Biochemist: The site on this SCP2 domain-containing protein offers strand edges whose backbone amides need partners, with greasy and polar side chains mixed around them. How does a 69-residue minibinder satisfy both kinds of chemistry?

The target is: MDLDELNAYLARLHGLATVEKINVPTEQASGSLKIKFNGDIGTRDNGEIEVEFLDVDSLSLAFSLVGPIKIVIANELVSSYLNENYLETNFNFYQLIDDVGVKWWIYAKNFRAKKLPAFYK

The starting binder is: PPDRPPVRVDVDPAHIQLWITPFKRDLTAEDRKRILEGMERFVALQKDGESTVESSDEGITLTLVPPAQ

Predicted starting complex, target first:
């Protein structure tokens, strides 16, 4: 699932985006961040989607964030948040944005998205 | 450029915000201690949650469980 497809789904999910798990890197494994995006309670087509950021270098987040959320790659802005001398090649500066503005950001190599099963659709 | 900067961990209780940079694969024992302590402070801000921070030879894992409705 590419980012445009993911954002099309996220635009329908008005529930909480919640941090589920953060794994700190080790010598054998890179760090990761898993977020679950929930739909409205009571809709049968609300689907849930899990997004996992891979090779996470840096992050800024809270416990949860009210949807709908859009995820953008904003590499042109990364030097406003991180020291440019320590940036990695092939990493992306992801921003999670609501109607107010940028709420969370993650500096990571890539992401995966997985739709969770829904009962009806 | 100099050696990789030390890990910075900030926990803002007013906004319930966690900020970590950088936490790459070559973390020192002191960096891991900073992250562990920061994650514990962050999880402690969750009033009724069942969230945990686990630390072992296999690494540090923060698991957030929201409070029951």
């Amino acid at each position: 699932m590419d980012l445009d497809e993911l954002n099309a789904y996220l635009a329908r999910l008005h529930g909480l985006a919640t941090v589920e798990k953060i794994n700190v890197p080790t010598e054998q494994a890179s760090g990761s961040l898993k977020i679950k995006f929930n739909g409205d309670i009571g809709t049968r087509d609300n689907g849930e989607i899990e997004v996992e950021f891979l090779d996470v270098d840096s992050l800024s987040l809270a416990f949860s964030l009210v949807g709908p959320i859009k995820i953008v790659i904003a590499n042109e802005l990364v030097s406003s948040y991180l020291n440019e001398n320590y940036l990695e090649t092939n990493f992306n500066f992801y921003q999670l944005i609501d109607d107010v503005g940028v709420k969370w950001w993650i500096y990571a190599k890539n992401f995966r998205a997985k739709k969770l099963p829904a009962f009806y659709k | 450029p100099p050696d990789r900067p030390p890990v910075r961990v900030d926990v803002d209780p007013a906004h319930i915000q966690l900020w970590i940079t950088p936490f790459k694969r070559d973390l020192t024992a002191e960096d891991r201690k900073r992250i562990l302590e920061g994650m514990e402070r962050f999880v402690a801000l969750q009033k009724d949650g069942e969230s945990t921070v686990e630390s072992s030879d296999e690494g540090i894992t923060l698991t957030l469980v929201p409070p029951a409705q």

Structural biologist: All structures and outcomes here come from calculation rather than measurement. In the starting model, binder strand 2 pairs with target L59 and L61, and strand 4 with target E20, I22 and V24. Binder helix 1 covers nearby hydrophobic side chains.

Biochemist: Mutations are always in the binder, and the baseline is the best design so far. Take P22->G with T61->I. P22 grazes target D57 and S58; T61 rests on target K21 and hydrogen-bonds to N23. Would this mutant outcompete the start?

Structural biologist: Plausibly not; they are predicted to be evenly matched, so the start stays. G22 makes backbone hydrogen bonds with target D57 and S58, while I61, lacking a hydroxyl, loses the N23 bond. Gain and loss may cancel.

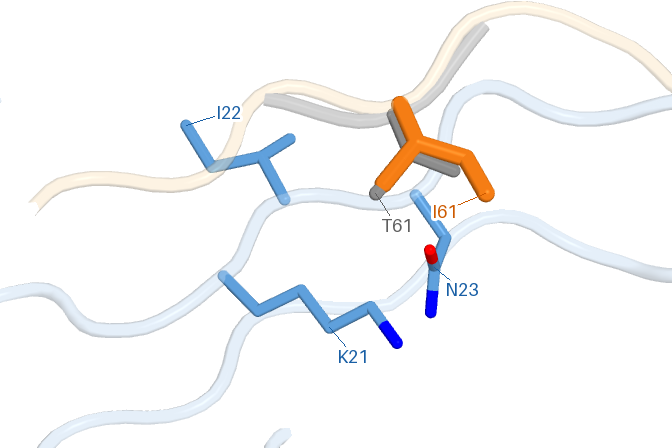
T61->I beside target K21, I22 and N23, with the old side chain gray, the new one orange and target residues blue. In every panel, a dashed line is a polar contact in that particular model; the description keeps to bonds found in a majority of the models.

Biochemist: Rate P22->G combined with D3->P and M39->F. D3 brushes target Y86, and helix residue M39 lies against target I22 and V24.

Structural biologist: Most likely beneficial to predicted binding, and this becomes the baseline. G22 again forms its two bonds, one through an amide hydrogen that proline lacks. F39 keeps methionine's partners and may fill the space better, while P3 remains peripheral. No single mutation can claim the gain.

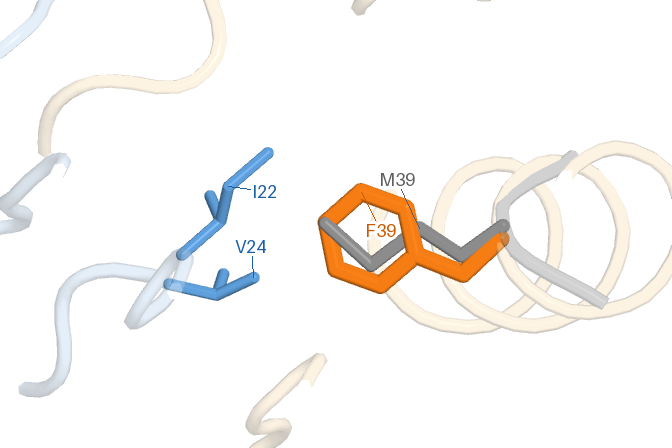
M39->F with target I22 and V24.

Biochemist: T21 in strand 2 touches target S58, and G59 in strand 4 hardly reaches target T26. I claim T21->I with G59->R binds better. Agree?

Structural biologist: Agree, it is predicted to, and both carry forward. I21 reaches target L82, Y86 and W105, a hydrophobic cluster that should suit it better than threonine. R59 lies along target N23 and T26, so either could contribute.

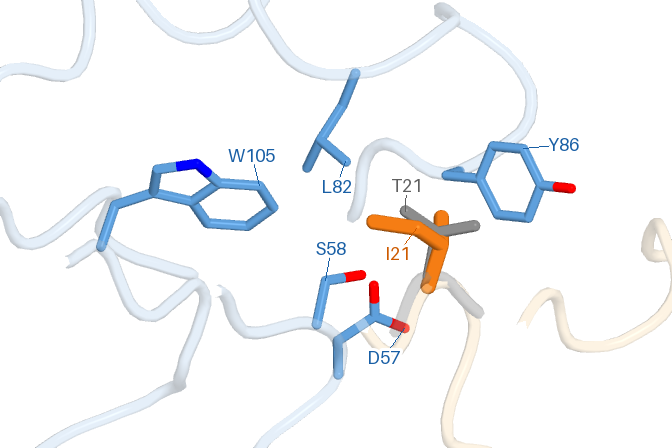
T21->I with target S58, L82, Y86 and W105.

Biochemist: Does R8->K with R59->Q hurt or help? R8 only skims target Y86, and R59 has those N23 and T26 contacts.

Structural biologist: It hurts in the prediction, so the baseline stands. K8 is just as marginal, but Q59 makes only glancing contact. Arginine's longer reach probably matters.

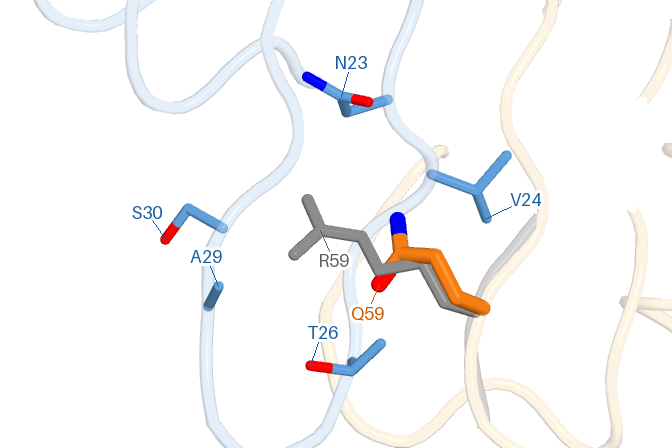
R59->Q with target N23, V24 and T26.

Biochemist: Would I21->R with L27->E outcompete the baseline? I21 sits in its cluster, and loop residue L27 leans on target P25.

Structural biologist: No, it is predicted to lose heavily. R21 keeps target L82 and Y86 but misses W105, and E27 finds no stable partner. Both put charge against nonpolar surface, probably at a cost in desolvation.

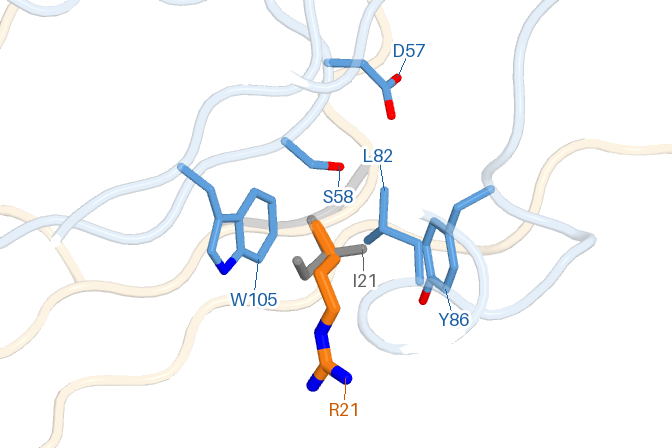
I21->R with target L82, Y86 and W105.

Biochemist: Rate I21->M with R25->Y. Loop residue R25 touches target S30 and forms a salt bridge with D55.

Structural biologist: Harmful, most likely; the computed binding is weaker. M21 also misses target W105, suggesting that isoleucine's branched shape matters as well as its hydrophobicity. But Y25 gives up the salt bridge, which could equally explain the drop.

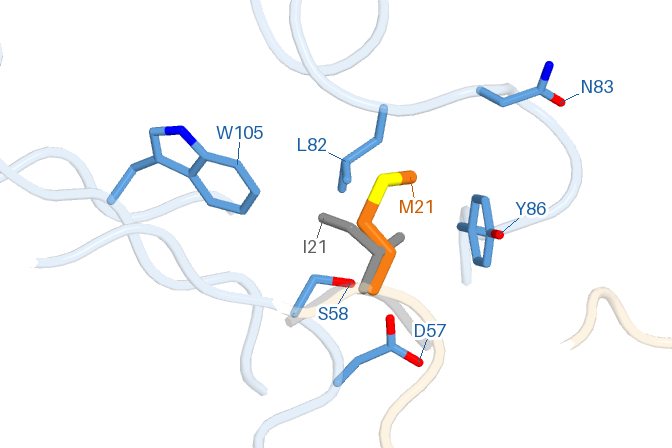
I21->M with target L82, Y86 and W105.

Biochemist: Helix residue L45 contacts target F63. L62 in strand 4 meets target I22 through both backbone and side chain. Suppose I claim L45->V with L62->P is an improvement.

Structural biologist: I disagree; the prediction is far worse, with no reliable binding arrangement. Proline cannot donate a backbone hydrogen bond and probably disrupts the strand pairing, though the shorter V45 may contribute.

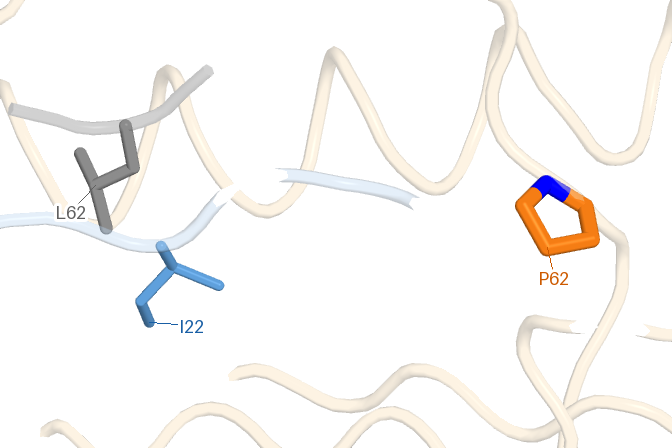
L62->P laid onto the earlier design's pose, beside target I22.

Biochemist: Does L62->D hurt or help alongside I20->V and L27->M? I20 pairs with and lies against target L59, and L27 still touches target P25.

Structural biologist: It hurts predicted binding badly, and the binder shifts. V20 and M27 keep their partners, while D62 loses steady contact. A carboxylate beside hydrophobic target I22 is the likeliest cause.

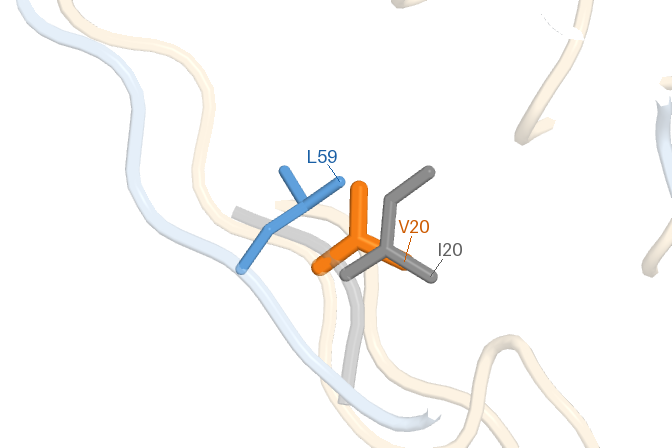
I20->V with target L59.

Biochemist: Would L18->I, I60->F and L64->R together beat the baseline? L18 touches target L59 and L61, I60 touches target V24, and L64 touches target V19 and F63. All three also pair through their backbones.

Structural biologist: No, plausibly the mutant would lose in predicted binding. R64 gains a salt bridge with target E20, and F60 adds target T26. However, R64 gives up the packing on V19 and F63, and I18 loses L59. The new polar contacts apparently fail to repay that.

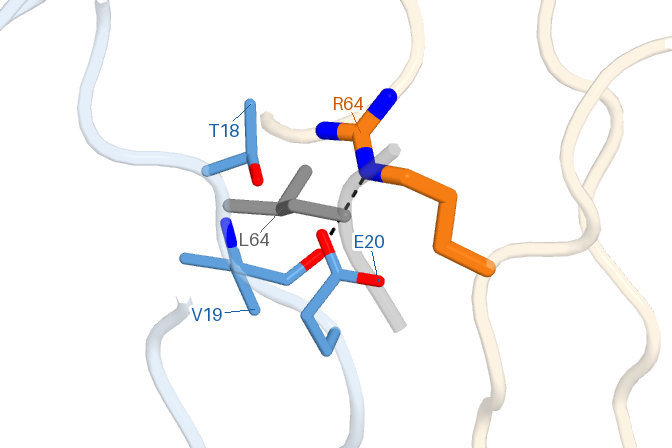
L64->R with target T18, V19 and E20, the old binder laid onto the new pose.

Biochemist: Rate R8->P, F23->W, R25->S and R59->K together. Loop residue F23 nestles among target I22, V24, P25, V56 and D57. The arginines have the contacts we discussed.

Structural biologist: Very harmful, most likely; the model finds no dependable complex. Tryptophan may crowd the site, serine cannot form a salt bridge, and proline may distort strand 1. These effects cannot be separated.

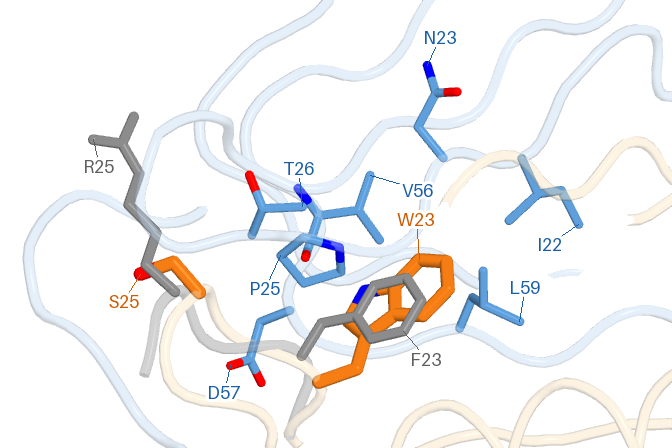
F23->W and R25->S with target I22, P25, V56 and D57.

Biochemist: Next claim: L27->I with L62->R, replacing the leucines on target P25 and I22, binds better.

Structural biologist: Disagree; it is predicted to be much worse, again without a trustworthy pose. Every mutant replacing L62 so far fares badly. Each has other mutations, but the pattern suggests this position needs a nonpolar residue that can pair as a strand.

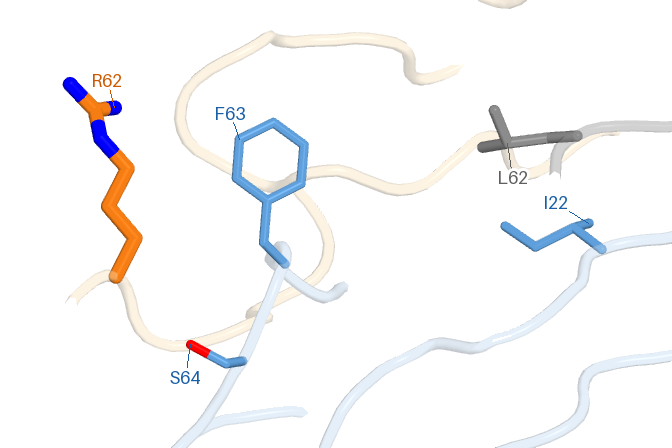
L62->R laid onto the earlier design's pose, near target I22 and F63.

Biochemist: Do I16->N, Q17->M and L45->I hurt or help? I16 and L45 touch target F63. Q17 hydrogen-bonds to target S60 and the L61 backbone.

Structural biologist: Neither, by prediction, so the baseline stays. N16 makes only faint contact, I45 keeps target F63, and M17 trades the hydrogen bonds for packing on target L61 and A62. Those bonds seem replaceable.

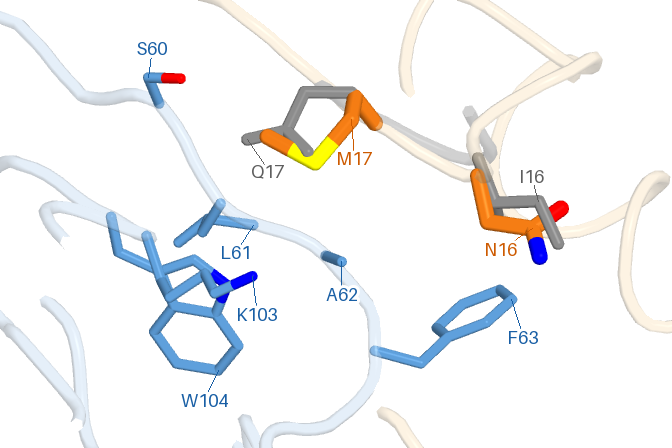
Q17->M and I16->N with target S60, L61, A62 and F63.

Biochemist: Would Q17->F with W19->T outcompete the baseline? W19, like Q17, hydrogen-bonds to target S60, and it also rests against it.

Structural biologist: Yes, plausibly it would; it is predicted to bind better and becomes the baseline. F17 spreads over target S60, L61, A62 and W104, while little T19 keeps the S60 bond. The ring may bury more surface, though the two mutations share the credit.

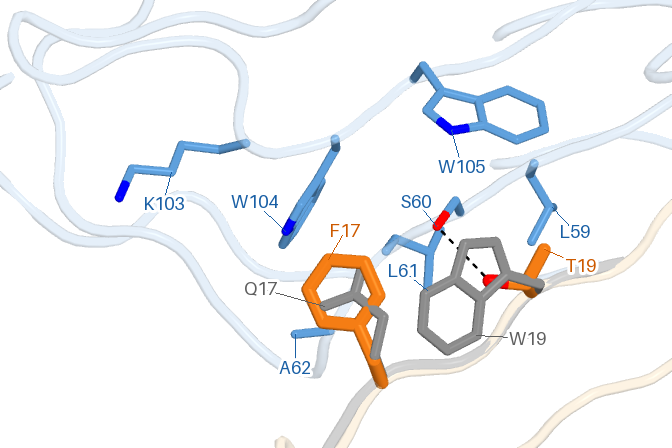
Q17->F and W19->T with target S60, L61, A62, W104 and W105.

Biochemist: Rate I16->K, I20->L, K24->N and E58->D. I16 and I20 contact target F63 and L59. In the loops, K24 and E58 scarcely reach target P25 and T26, respectively.

Structural biologist: Likely beneficial in the model, and all four carry forward. K16 and L20 keep the old partners. The N24 backbone hydrogen-bonds to target D57, and D58 pairs with the target T26 backbone. The gain may come from better-seated loops.

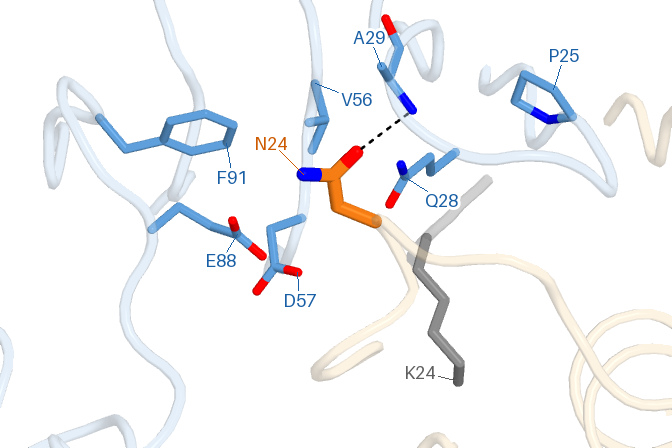
K24->N with target P25, V56 and D57.

Biochemist: F23 now lies against target V24 and V56 through L59, and L64 against target V19 and F63. I claim F23->Y with L64->Y binds better.

Structural biologist: Disagree; predicted binding is far worse. Both tyrosines keep those neighbours, so the contacts explain little. Y64 shifts its backbone pairing from target E20 to V19, and binder L18 loses its packing on target L61. Added bulk or a poorly solvated hydroxyl may be responsible.

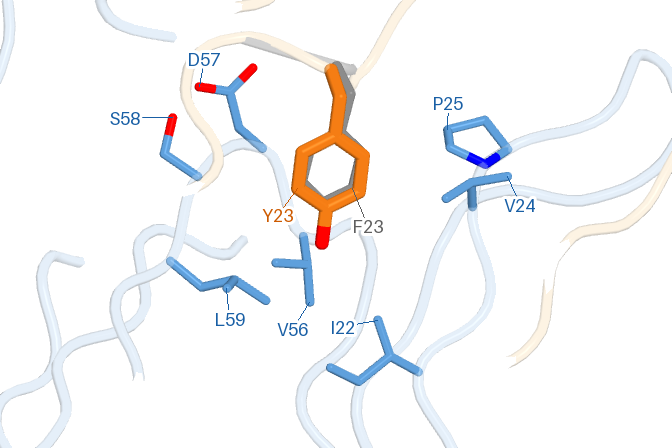
F23->Y with target V24, P25, V56, D57 and L59.

Biochemist: Does T19->L with R59->T hurt or help? T19 bonds to target S60, and R59 now only skirts target N23 through T26.

Structural biologist: It is predicted to hurt. L19 reaches target W105 but cannot make the side-chain bond to S60, which may be the cost. T59 barely meets target T26, so shortening the arginine could matter too.

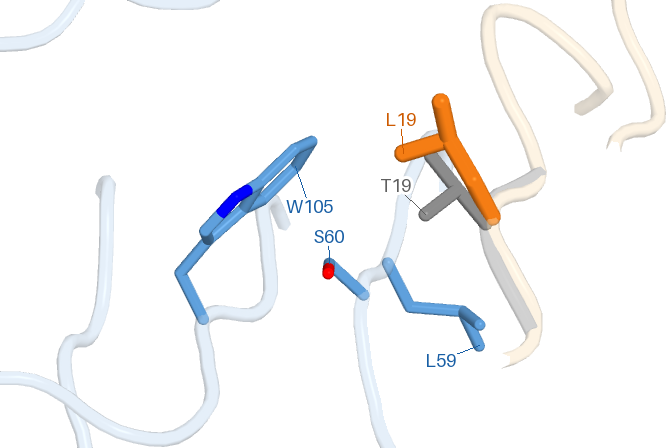
T19->L with target L59, S60 and W105.

Biochemist: Would T19->N, L20->A and D58->I outcompete the baseline? These residues hold target S60, L59 and T26, respectively.

Structural biologist: No, the mutant is expected to lose by a wide margin, with no credible pose. Alanine removes most of a hydrophobic side chain, and asparagine favors strands less than threonine does. Either could unsettle strand 2, and I58 may disturb its loop.

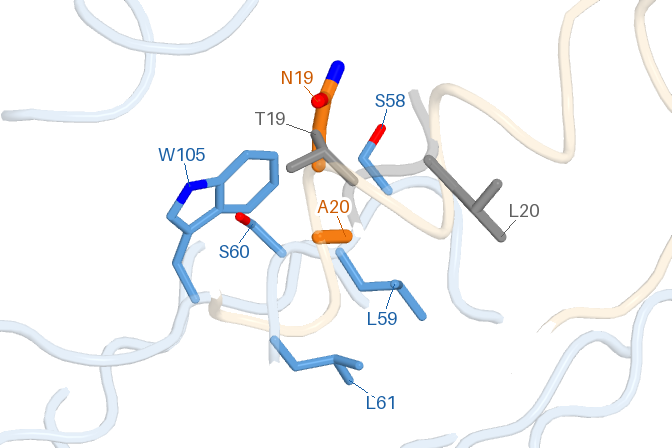
L20->A and T19->N laid onto the earlier design's pose, near target L59, S60 and L61.

Biochemist: Which design is best overall?

Structural biologist: The baseline that acquired I16->K, I20->L, K24->N and E58->D. It also carries D3->P, Q17->F, W19->T, T21->I, P22->G, M39->F and G59->R. It is predicted to bind far better than the start, with a confidently modelled interface.

Its sequence is: PPPRPPVRVDVDPAHKFLTLIGFNRDLTAEDRKRILEGFERFVALQKDGESTVESSDDRITLTLVPPAQ

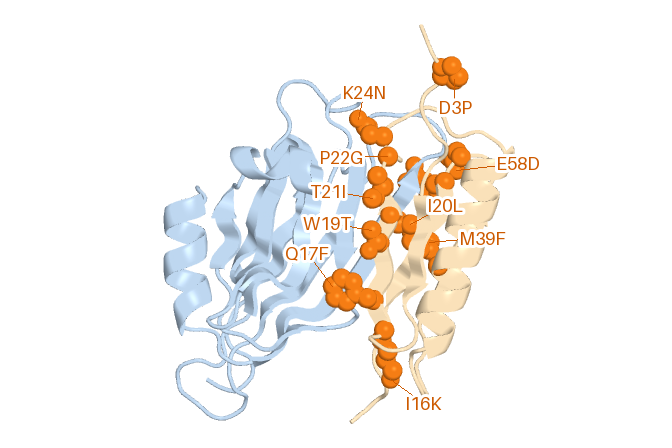
The final complex, with the target pale blue, the binder pale orange and side chains that differ from the start as orange spheres.

Biochemist: So what does this target want from a binder?

Structural biologist: The predictions favor backbone pairing along both edges: binder 18, 20 and 22 with target L61, L59 and D57, and binder 58, 60, 62 and 64 with target T26, V24, I22 and E20. Around that, they favor fitted hydrophobic side chains: L20 on target L59, I21 on L82 and W105, F23 near V56, F39 and L62 on I22, and F42, L45 and L64 on F63. They also favor an aromatic at binder 17 reaching target W104, a small hydrogen-bonding residue such as threonine at 19, and arginine at 59.

They disfavor proline in the paired strands, charge at binder 21, 62 or 64, larger rings at 23, and trimming 20 to alanine. Since the mutations come in groups, each preference is an inference.